# Editing a nanobody against cytidine deaminase

The surface of cytidine deaminase covered by this nanobody (VHH) was a stretch of largely hydrophobic strands, bordered on either side by loops. All structures were modelled, and every effect on binding was a computational judgement of the modelled interface, not a measurement.

Target sequence: YMQQEVVLLVTRLGSPLFSGCNIENACYPLSVCAERTAIQKAISEGYKEFRAIAIASDLQDDFISPCGACRQVMREFGTDWAVYMTKLDGTYVVRTVRELLPESFGPEDLQK

Starting nanobody: EVQLVESGGGLVQAGGSLRLSCVASGITIENRFLAWYRQPPGNERDWVATIWPDGTVYADSVKGRFTVSRDNAKNTLYLQMNSLEPEDTATYYCWDFSRNIWGQGTLVTVSS

Structure prediction before any mutation:
Amino acid sequence: YMQQEVVLLVTRLGSPLFSGCNIENACYPLSVCAERTAIQKAISEGYKEFRAIAIASDLQDDFISPCGACRQVMREFGTDWAVYMTKLDGTYVVRTVRELLPESFGPEDLQK
Amino acid sequence: EVQLVESGGGLVQAGGSLRLSCVASGITIENRFLAWYRQPPGNERDWVATIWPDGTVYADSVKGRFTVSRDNAKNTLYLQMNSLEPEDTATYYCWDFSRNIWGQGTLVTVSS
């Protein structure tokens, strides 16, 4: 099993807080990243605005950044919220969704 | 070895105040995602508050009454609890997100 990522998703108002982990599938394309698990939980409960997401992994000396699909999912809900990529030693890198996916396609493009 | 040790719990009258401490060893708490949770008697563990480099967030039930903070020099996380209500009775735990490490808990009892 790949307990590679866990996340902590913070809504715009700060409550409630959502956690997520990888959901692996034997059919690999059906696997779901921790980021999407947490976002899907929040959306299913009616929370569509986010302030921050923290990502932790069991990698000893490296950060895990969101894959491209997860960046696009995050983009759906805004460009200005923060992504914290953390290591076990407490160091981190922070980027906005805009910084992780520049010039991205988003919901406003469908309203043209 | 990484450890979190809570203290400061006890019996307090409704309307009173307590400050809980969580002393960390084996990690430096600066810039980490840290949280307080509580487990009321006979119930599941509930989220209380989270602190991260750029902010703090609180559960709706404690907003305006509880304040989370950290003292990097003492490597200690605090929870200041004011205007306590009987419903705040619980065992309080501190938690580190990146390592998924919990303290042993400290009991707070609020009598009416």

Numbering runs sequentially along each chain and follows no antibody scheme. At the start, the binder's CDR1 lay over target Ala54, Tyr84 and Tyr92 and the Leu88–Asp89 loop. CDR2 ran from target Tyr84 past Arg51 and Val10 to the Gly14–Leu17 loop, while CDR3 covered target Val6–Leu8, Ala54–Ala56, Thr86 and Leu88. Each design was made from, and compared with, the best design so far.

## 1. V57T

Introduced into the starting nanobody, V57T produced no net change in predicted binding. Val57 in CDR2 had rested against target Gly14 and Leu17. Threonine, similar in shape but more polar, kept only Gly14, and binder Thr56 lost its backbone hydrogen bond to target Arg51. The lost contacts apparently mattered little, and the edit was not kept.

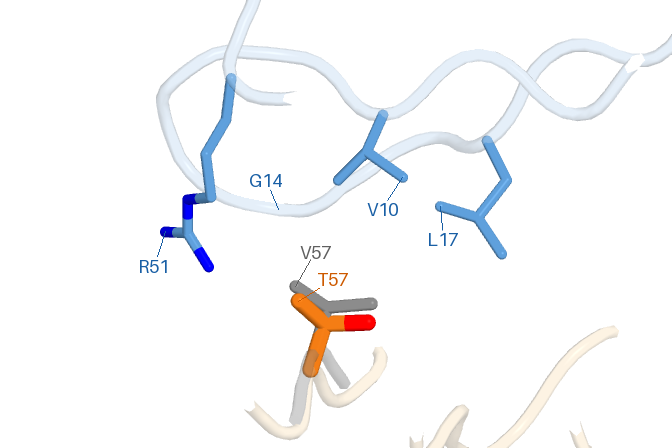
V57T near target Val10, Gly14, Leu17 and Arg51, with the old side chain gray, the new one orange and target residues blue. Here and below, any dashes link polar atoms that lie close in one sampled model; some don't hold up in repeat predictions, and the text doesn't count them.

## 2. R32S

Under the R32S variant, interaction with the target was predicted to be essentially unaffected. Arg32 in CDR1 had hydrogen-bonded to the backbone of target Leu88 and Asp89 and leaned on Gly90, whereas the short serine made no lasting contact. New packing elsewhere, including binder Phe33 on target Tyr92 and binder Trp95 on target Leu8, may have offset the losses. The starting design remained the best so far.

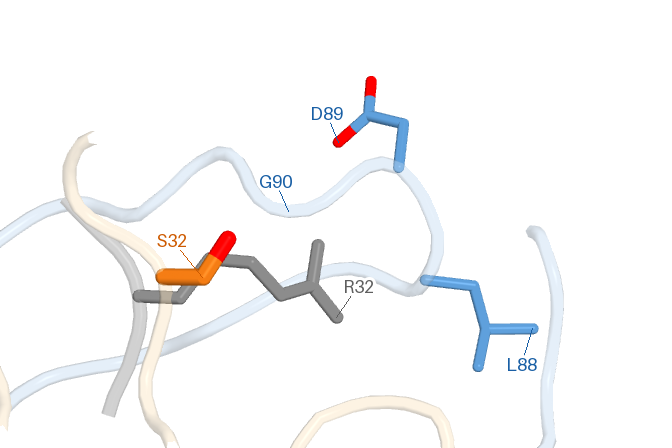
R32S beside target Leu88, Asp89 and Gly90.

## 3. W52F/V57T

Here W52F/V57T raised predicted binding. In CDR2, Trp52 had spanned target Val10, Arg51 and Tyr84, while Phe52 packed only against Arg51. Thr57 again held Gly14 alone. Binder Asp54 lost its hydrogen bond to target Tyr84, but binder Trp47 and Trp95 gained target Pro16 and Leu8, respectively.

Because V57T alone had been neutral, the gain pointed to W52F, at least alongside Thr57. The smaller ring may have let the neighbouring surfaces settle together. Both edits were carried forward.

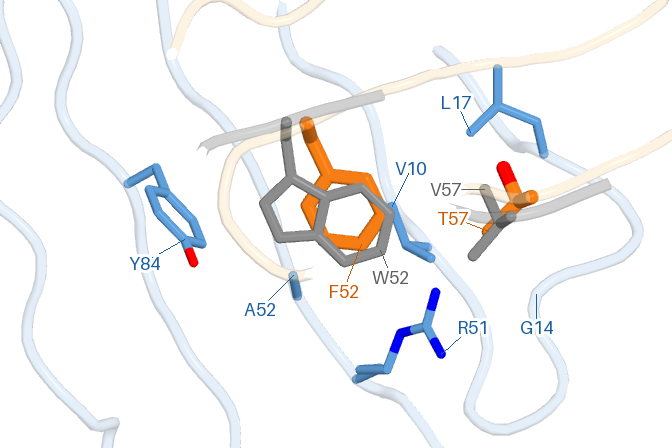
W52F/V57T with target Val10, Gly14, Leu17, Arg51, Ala52 and Tyr84.

## 4. I27V/F52I

Added to the best design so far, I27V/F52I produced a loss in predicted binding. Position 27 in CDR1 had no stable target contact with either residue. Ile52 gave up the packing on target Arg51 and only grazed Ala52, and binder Ser98 lost its hydrogen bond to target Thr86. A flat ring probably suited the arginine better than a branched chain, although an indirect effect of I27V could not be excluded. Neither edit was kept.

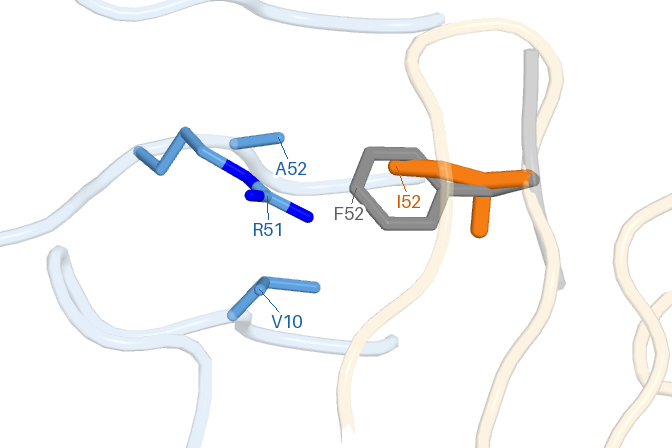
F52I near target Val10, Arg51 and Ala52.

## 5. D54S

With D54S, interaction with the target was predicted to be disfavoured. Asp54 in CDR2 had only brushed target Arg51 and Tyr84, and serine actually gained a hydrogen bond to Tyr84. The contacts therefore did not explain the loss, though removing a negative charge near the positive Arg51 was a plausible cause. Aspartate stayed.

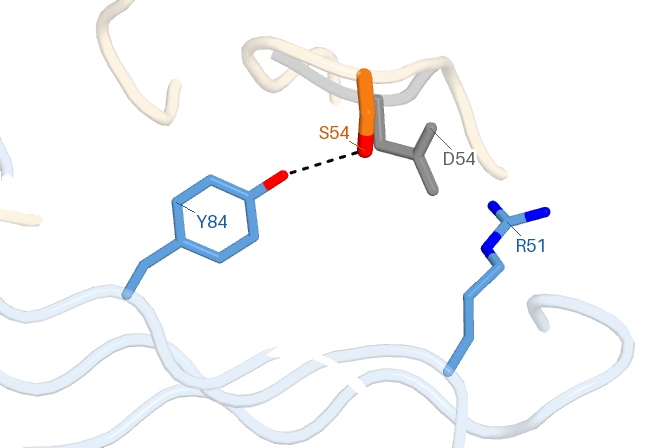
D54S beside target Arg51 and Tyr84.

## 6. T57S

T57S lowered predicted binding. Serine preserved the packing on target Gly14 and added a hydrogen bond to its backbone, so no lost contact accounted for the result. Valine and threonine had performed alike here and both branch at the β-carbon, which suggested that this shape mattered more than an extra polar bond. Thr57 was retained.

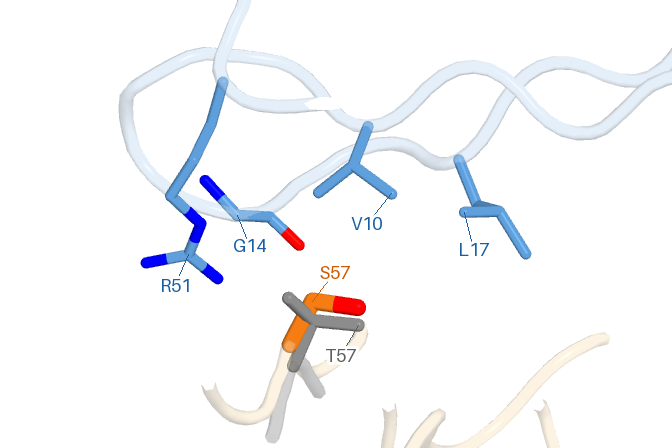
T57S with target Val10, Gly14, Leu17 and Arg51.

## 7. F33L/F52N

Introduced together, F33L/F52N produced a large loss in predicted binding. The variant could not be placed reliably on the target, so its contacts were unknown. Phe33 in CDR1 had packed against target Ala54 and Tyr84, and Phe52 against Arg51. Removing both rings probably stripped away too much packing surface, but their shares could not be separated. The pair was discarded.

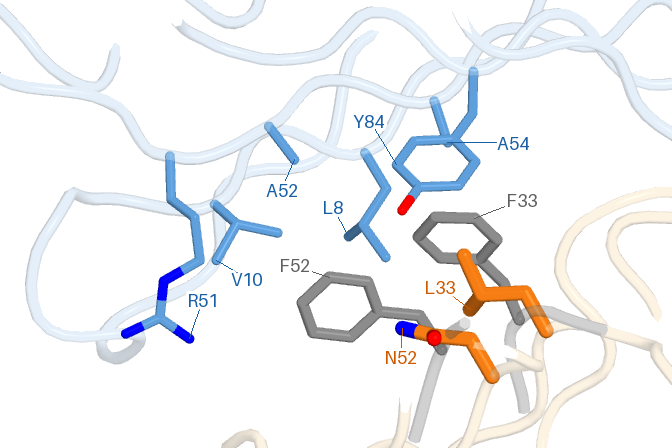
F33L/F52N among target Leu8, Val10, Arg51, Ala52, Ala54 and Tyr84.

## 8. T57L/F97I

Under the T57L/F97I variant, interaction was predicted to be strongly disfavoured, and no dependable binding arrangement emerged. Thr57 had touched only target Gly14, whereas Phe97 in CDR3 had covered Val6, Val7, Leu8, Ala54, Ile55 and Ala56. Isoleucine may have been too small to fill that hydrophobic patch, though leucine could also have crowded the Gly14 loop. Neither edit was adopted.

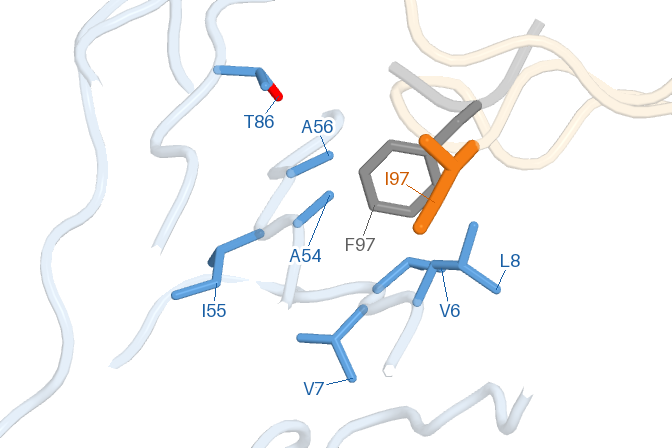
F97I against target Val6–Leu8, Ala54–Ala56 and Thr86.

## 9. S98P

Here S98P raised predicted binding. Ser98 in CDR3 had hydrogen-bonded to target Thr86, whereas proline packed against Ala56 and Leu88. Binder Phe33 also reached target Leu8, while binder Arg32 and Arg99 lost hydrogen bonds to the backbone of target Asp89 and Leu88, respectively. The nonpolar ring plausibly suited its hydrophobic neighbours and may have stiffened the loop beside Phe97. This became the best design so far.

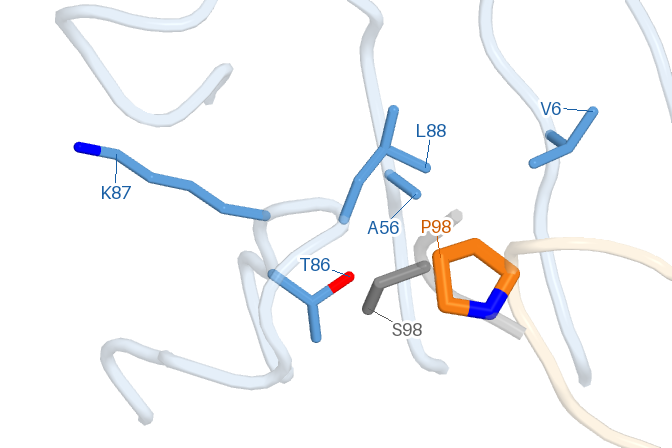
S98P with target Val6, Ala56, Thr86, Lys87 and Leu88.

## 10. G55Y

Placed in the best design so far, G55Y produced a loss in predicted binding. Gly55 in CDR2 had scarcely reached target Arg51, and tyrosine packed against it. Binder Phe33 meanwhile traded target Leu8 for Thr86 and Tyr92, and binder Trp47 lost target Gly14. Glycine allows backbone angles that other residues resist, so the added ring may have come at the cost of loop strain. The edit was dropped.

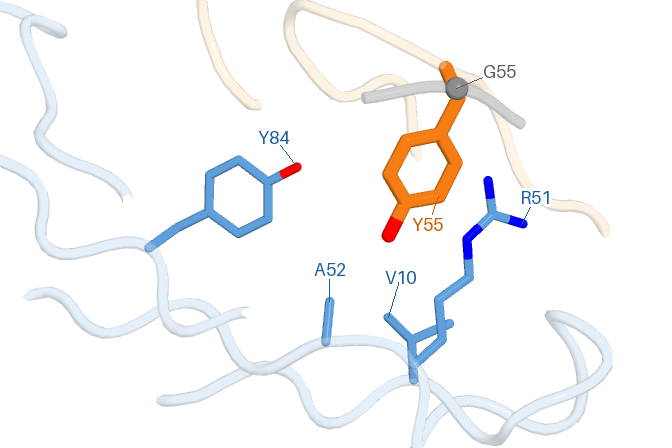
G55Y near target Val10, Arg51, Ala52 and Tyr84.

## 11. F97E

With F97E, interaction was predicted to be strongly disfavoured, and the nanobody found no credible position on the target. Phe97 had lain on target Val6, Val7, Leu8, Ala54 and Ala56, whose side chains offer nothing to a carboxylate. Losing the ring and forcing a charge against this patch probably both contributed. Phe97 stayed, its importance now shown by a single edit.

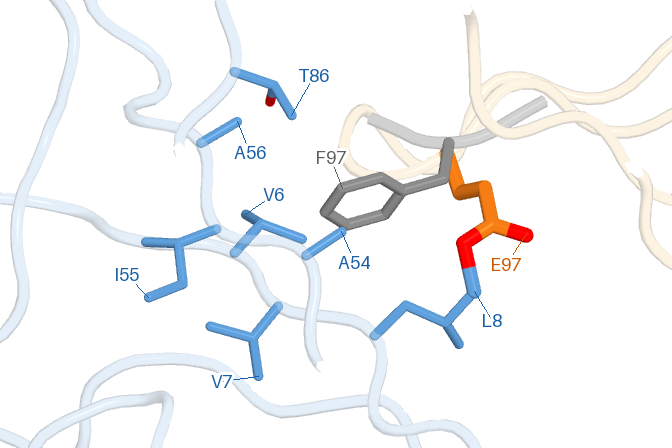
F97E against target Val6–Leu8, Ala54–Ala56 and Thr86.

## 12. F33W

F33W raised predicted binding. Tryptophan contacted the same target residues as phenylalanine had (Leu8, Val10, Ala54 and Tyr84), and its larger ring presumably covered them more fully. Binder Asp54 formed a salt bridge with target Arg51, and binder Arg32 regained its hydrogen bond to target Asp89. A few packing contacts were lost, including binder Pro98 on target Ala56. The edit was carried forward.

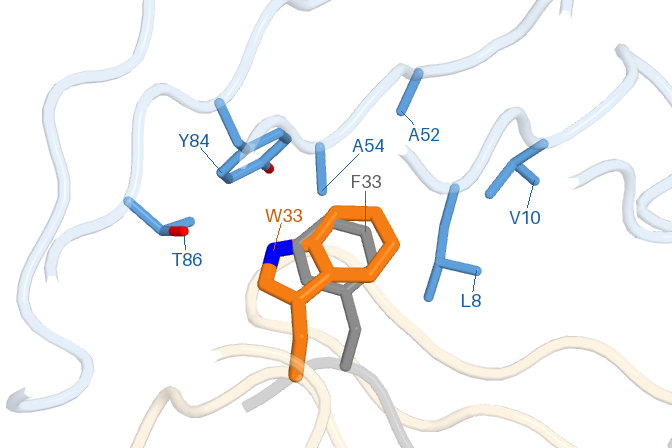
F33W among target Leu8, Val10, Ala52, Ala54, Tyr84 and Thr86.

## 13. F52D/Y58S

Introduced into the best design so far, F52D/Y58S produced a large loss in predicted binding. In CDR2, Phe52 had by now packed on both target Arg51 and Tyr84, while Tyr58 had skimmed Gly14 and Ser15. Neither replacement held a contact, the nanobody shifted, and binder Pro53 left target Tyr84. Aspartate made no salt bridge with Arg51, consistent with position 52 needing a ring, although Y58S may have contributed. Both edits were rejected.

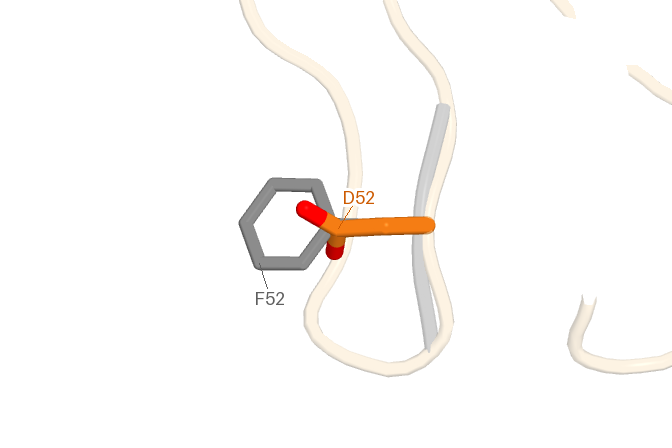
F52D, with the old binder laid onto the new pose and no target residue close enough to be drawn.

## 14. G55Y/Y58F

Under the G55Y/Y58F variant, interaction was predicted to be strongly disfavoured. Tyr55 again packed on target Arg51, and Phe58 made a backbone hydrogen bond to target Ser15. However, binder Asp54 lost both its salt bridge and its backbone hydrogen bond to Arg51, and binder Pro53 lost target Tyr84. Tyrosine may have displaced these neighbours. G55Y had been unfavourable before, but in a different background, so the share of Y58F remained uncertain. Neither edit was kept.

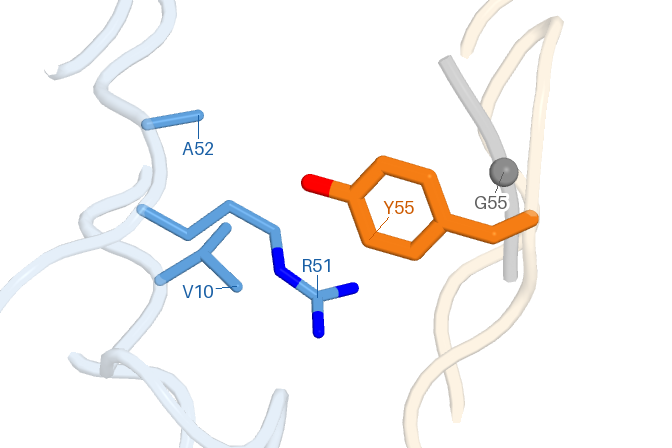
G55Y beside target Val10, Arg51 and Ala52.

## 15. P53L/R99K

Here P53L/R99K sharply lowered predicted binding, leaving no trustworthy model of the complex. Pro53 in CDR2 had sat against target Tyr84 and Tyr92. Arg99 in CDR3 had packed on target Leu88 and hydrogen-bonded to its backbone. Leucine could have altered the CDR2 turn, and lysine offers less reach and hydrogen-bonding capacity than arginine. Either could have been responsible, and both were set aside.

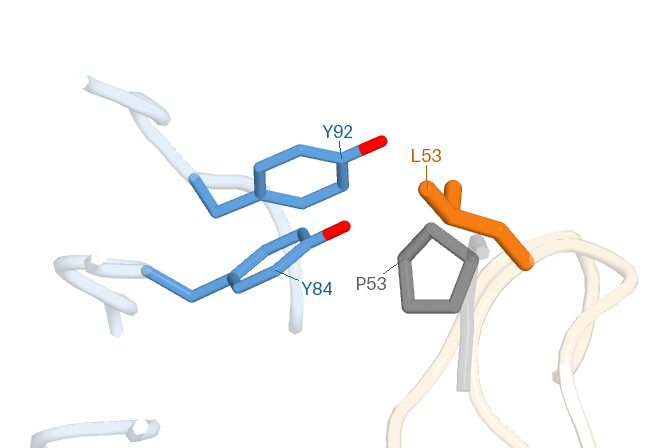
P53L near target Tyr84 and Tyr92, with the variant laid onto the earlier design's pose.

## 16. W33S

Made in the best design so far, W33S produced a large loss in predicted binding. Serine replaced the packing on target Leu8, Val10, Ala54 and Tyr84 with a hydrogen bond to Tyr84. The nanobody shifted, and binder Arg32 left the target's Leu88–Gly90 segment for Tyr92. Together with the gain from F33W, this suggested that a large ring here anchored CDR1. Trp33 was retained.

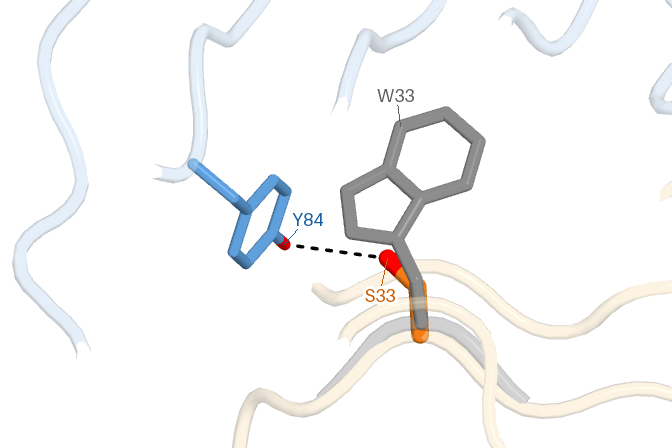
W33S beside target Tyr84, with the old binder laid onto the new pose.

## What the predictions favoured

The best design overall was design 12, carrying F33W/W52F/V57T/S98P. It was predicted to bind far better than the starting nanobody, with moderate confidence in its modelled interface.

Final nanobody: EVQLVESGGGLVQAGGSLRLSCVASGITIENRWLAWYRQPPGNERDWVATIFPDGTTYADSVKGRFTVSRDNAKNTLYLQMNSLEPEDTATYYCWDFPRNIWGQGTLVTVSS

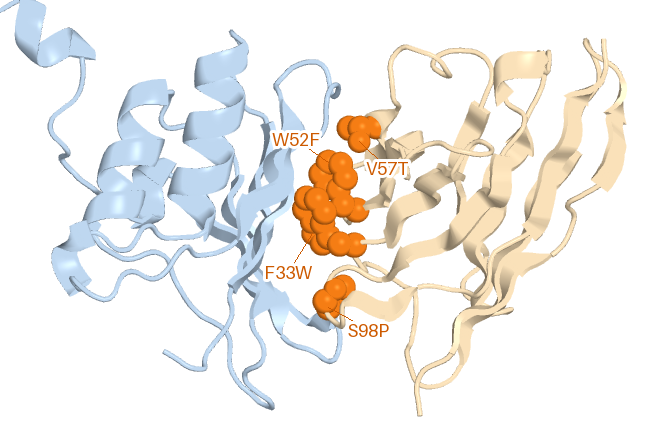
The whole final complex, with the target pale blue, the binder pale orange and side chains that differ from the start as orange spheres.

The predictions favoured aromatic cover for the target's hydrophobic strands: binder Trp33 over Leu8, Val10, Ala54 and Tyr84, and binder Phe97 over Val6–Leu8 and Ala54–Ala56. Beside these, binder position 98 did better with proline against target Leu88 than with a hydrogen-bonding serine.

Around target Arg51 and Tyr84, the preferred CDR2 combined phenylalanine at 52, a negative charge at 54 and glycine at 55, with β-branched threonine at 57 against target Gly14. Binder Pro53 and Arg99 also contacted the target but were only tested together, whereas Arg32 could be shortened in the starting design at no clear predicted cost.

The changes to avoid were a small polar residue at binder position 33, a charge at 97, a bulky residue at 55 and, less certainly, loss of the ring at 52. A new hydrogen bond from serine at 33, 54 or 57 never made up, in the predictions, for the side chain it replaced.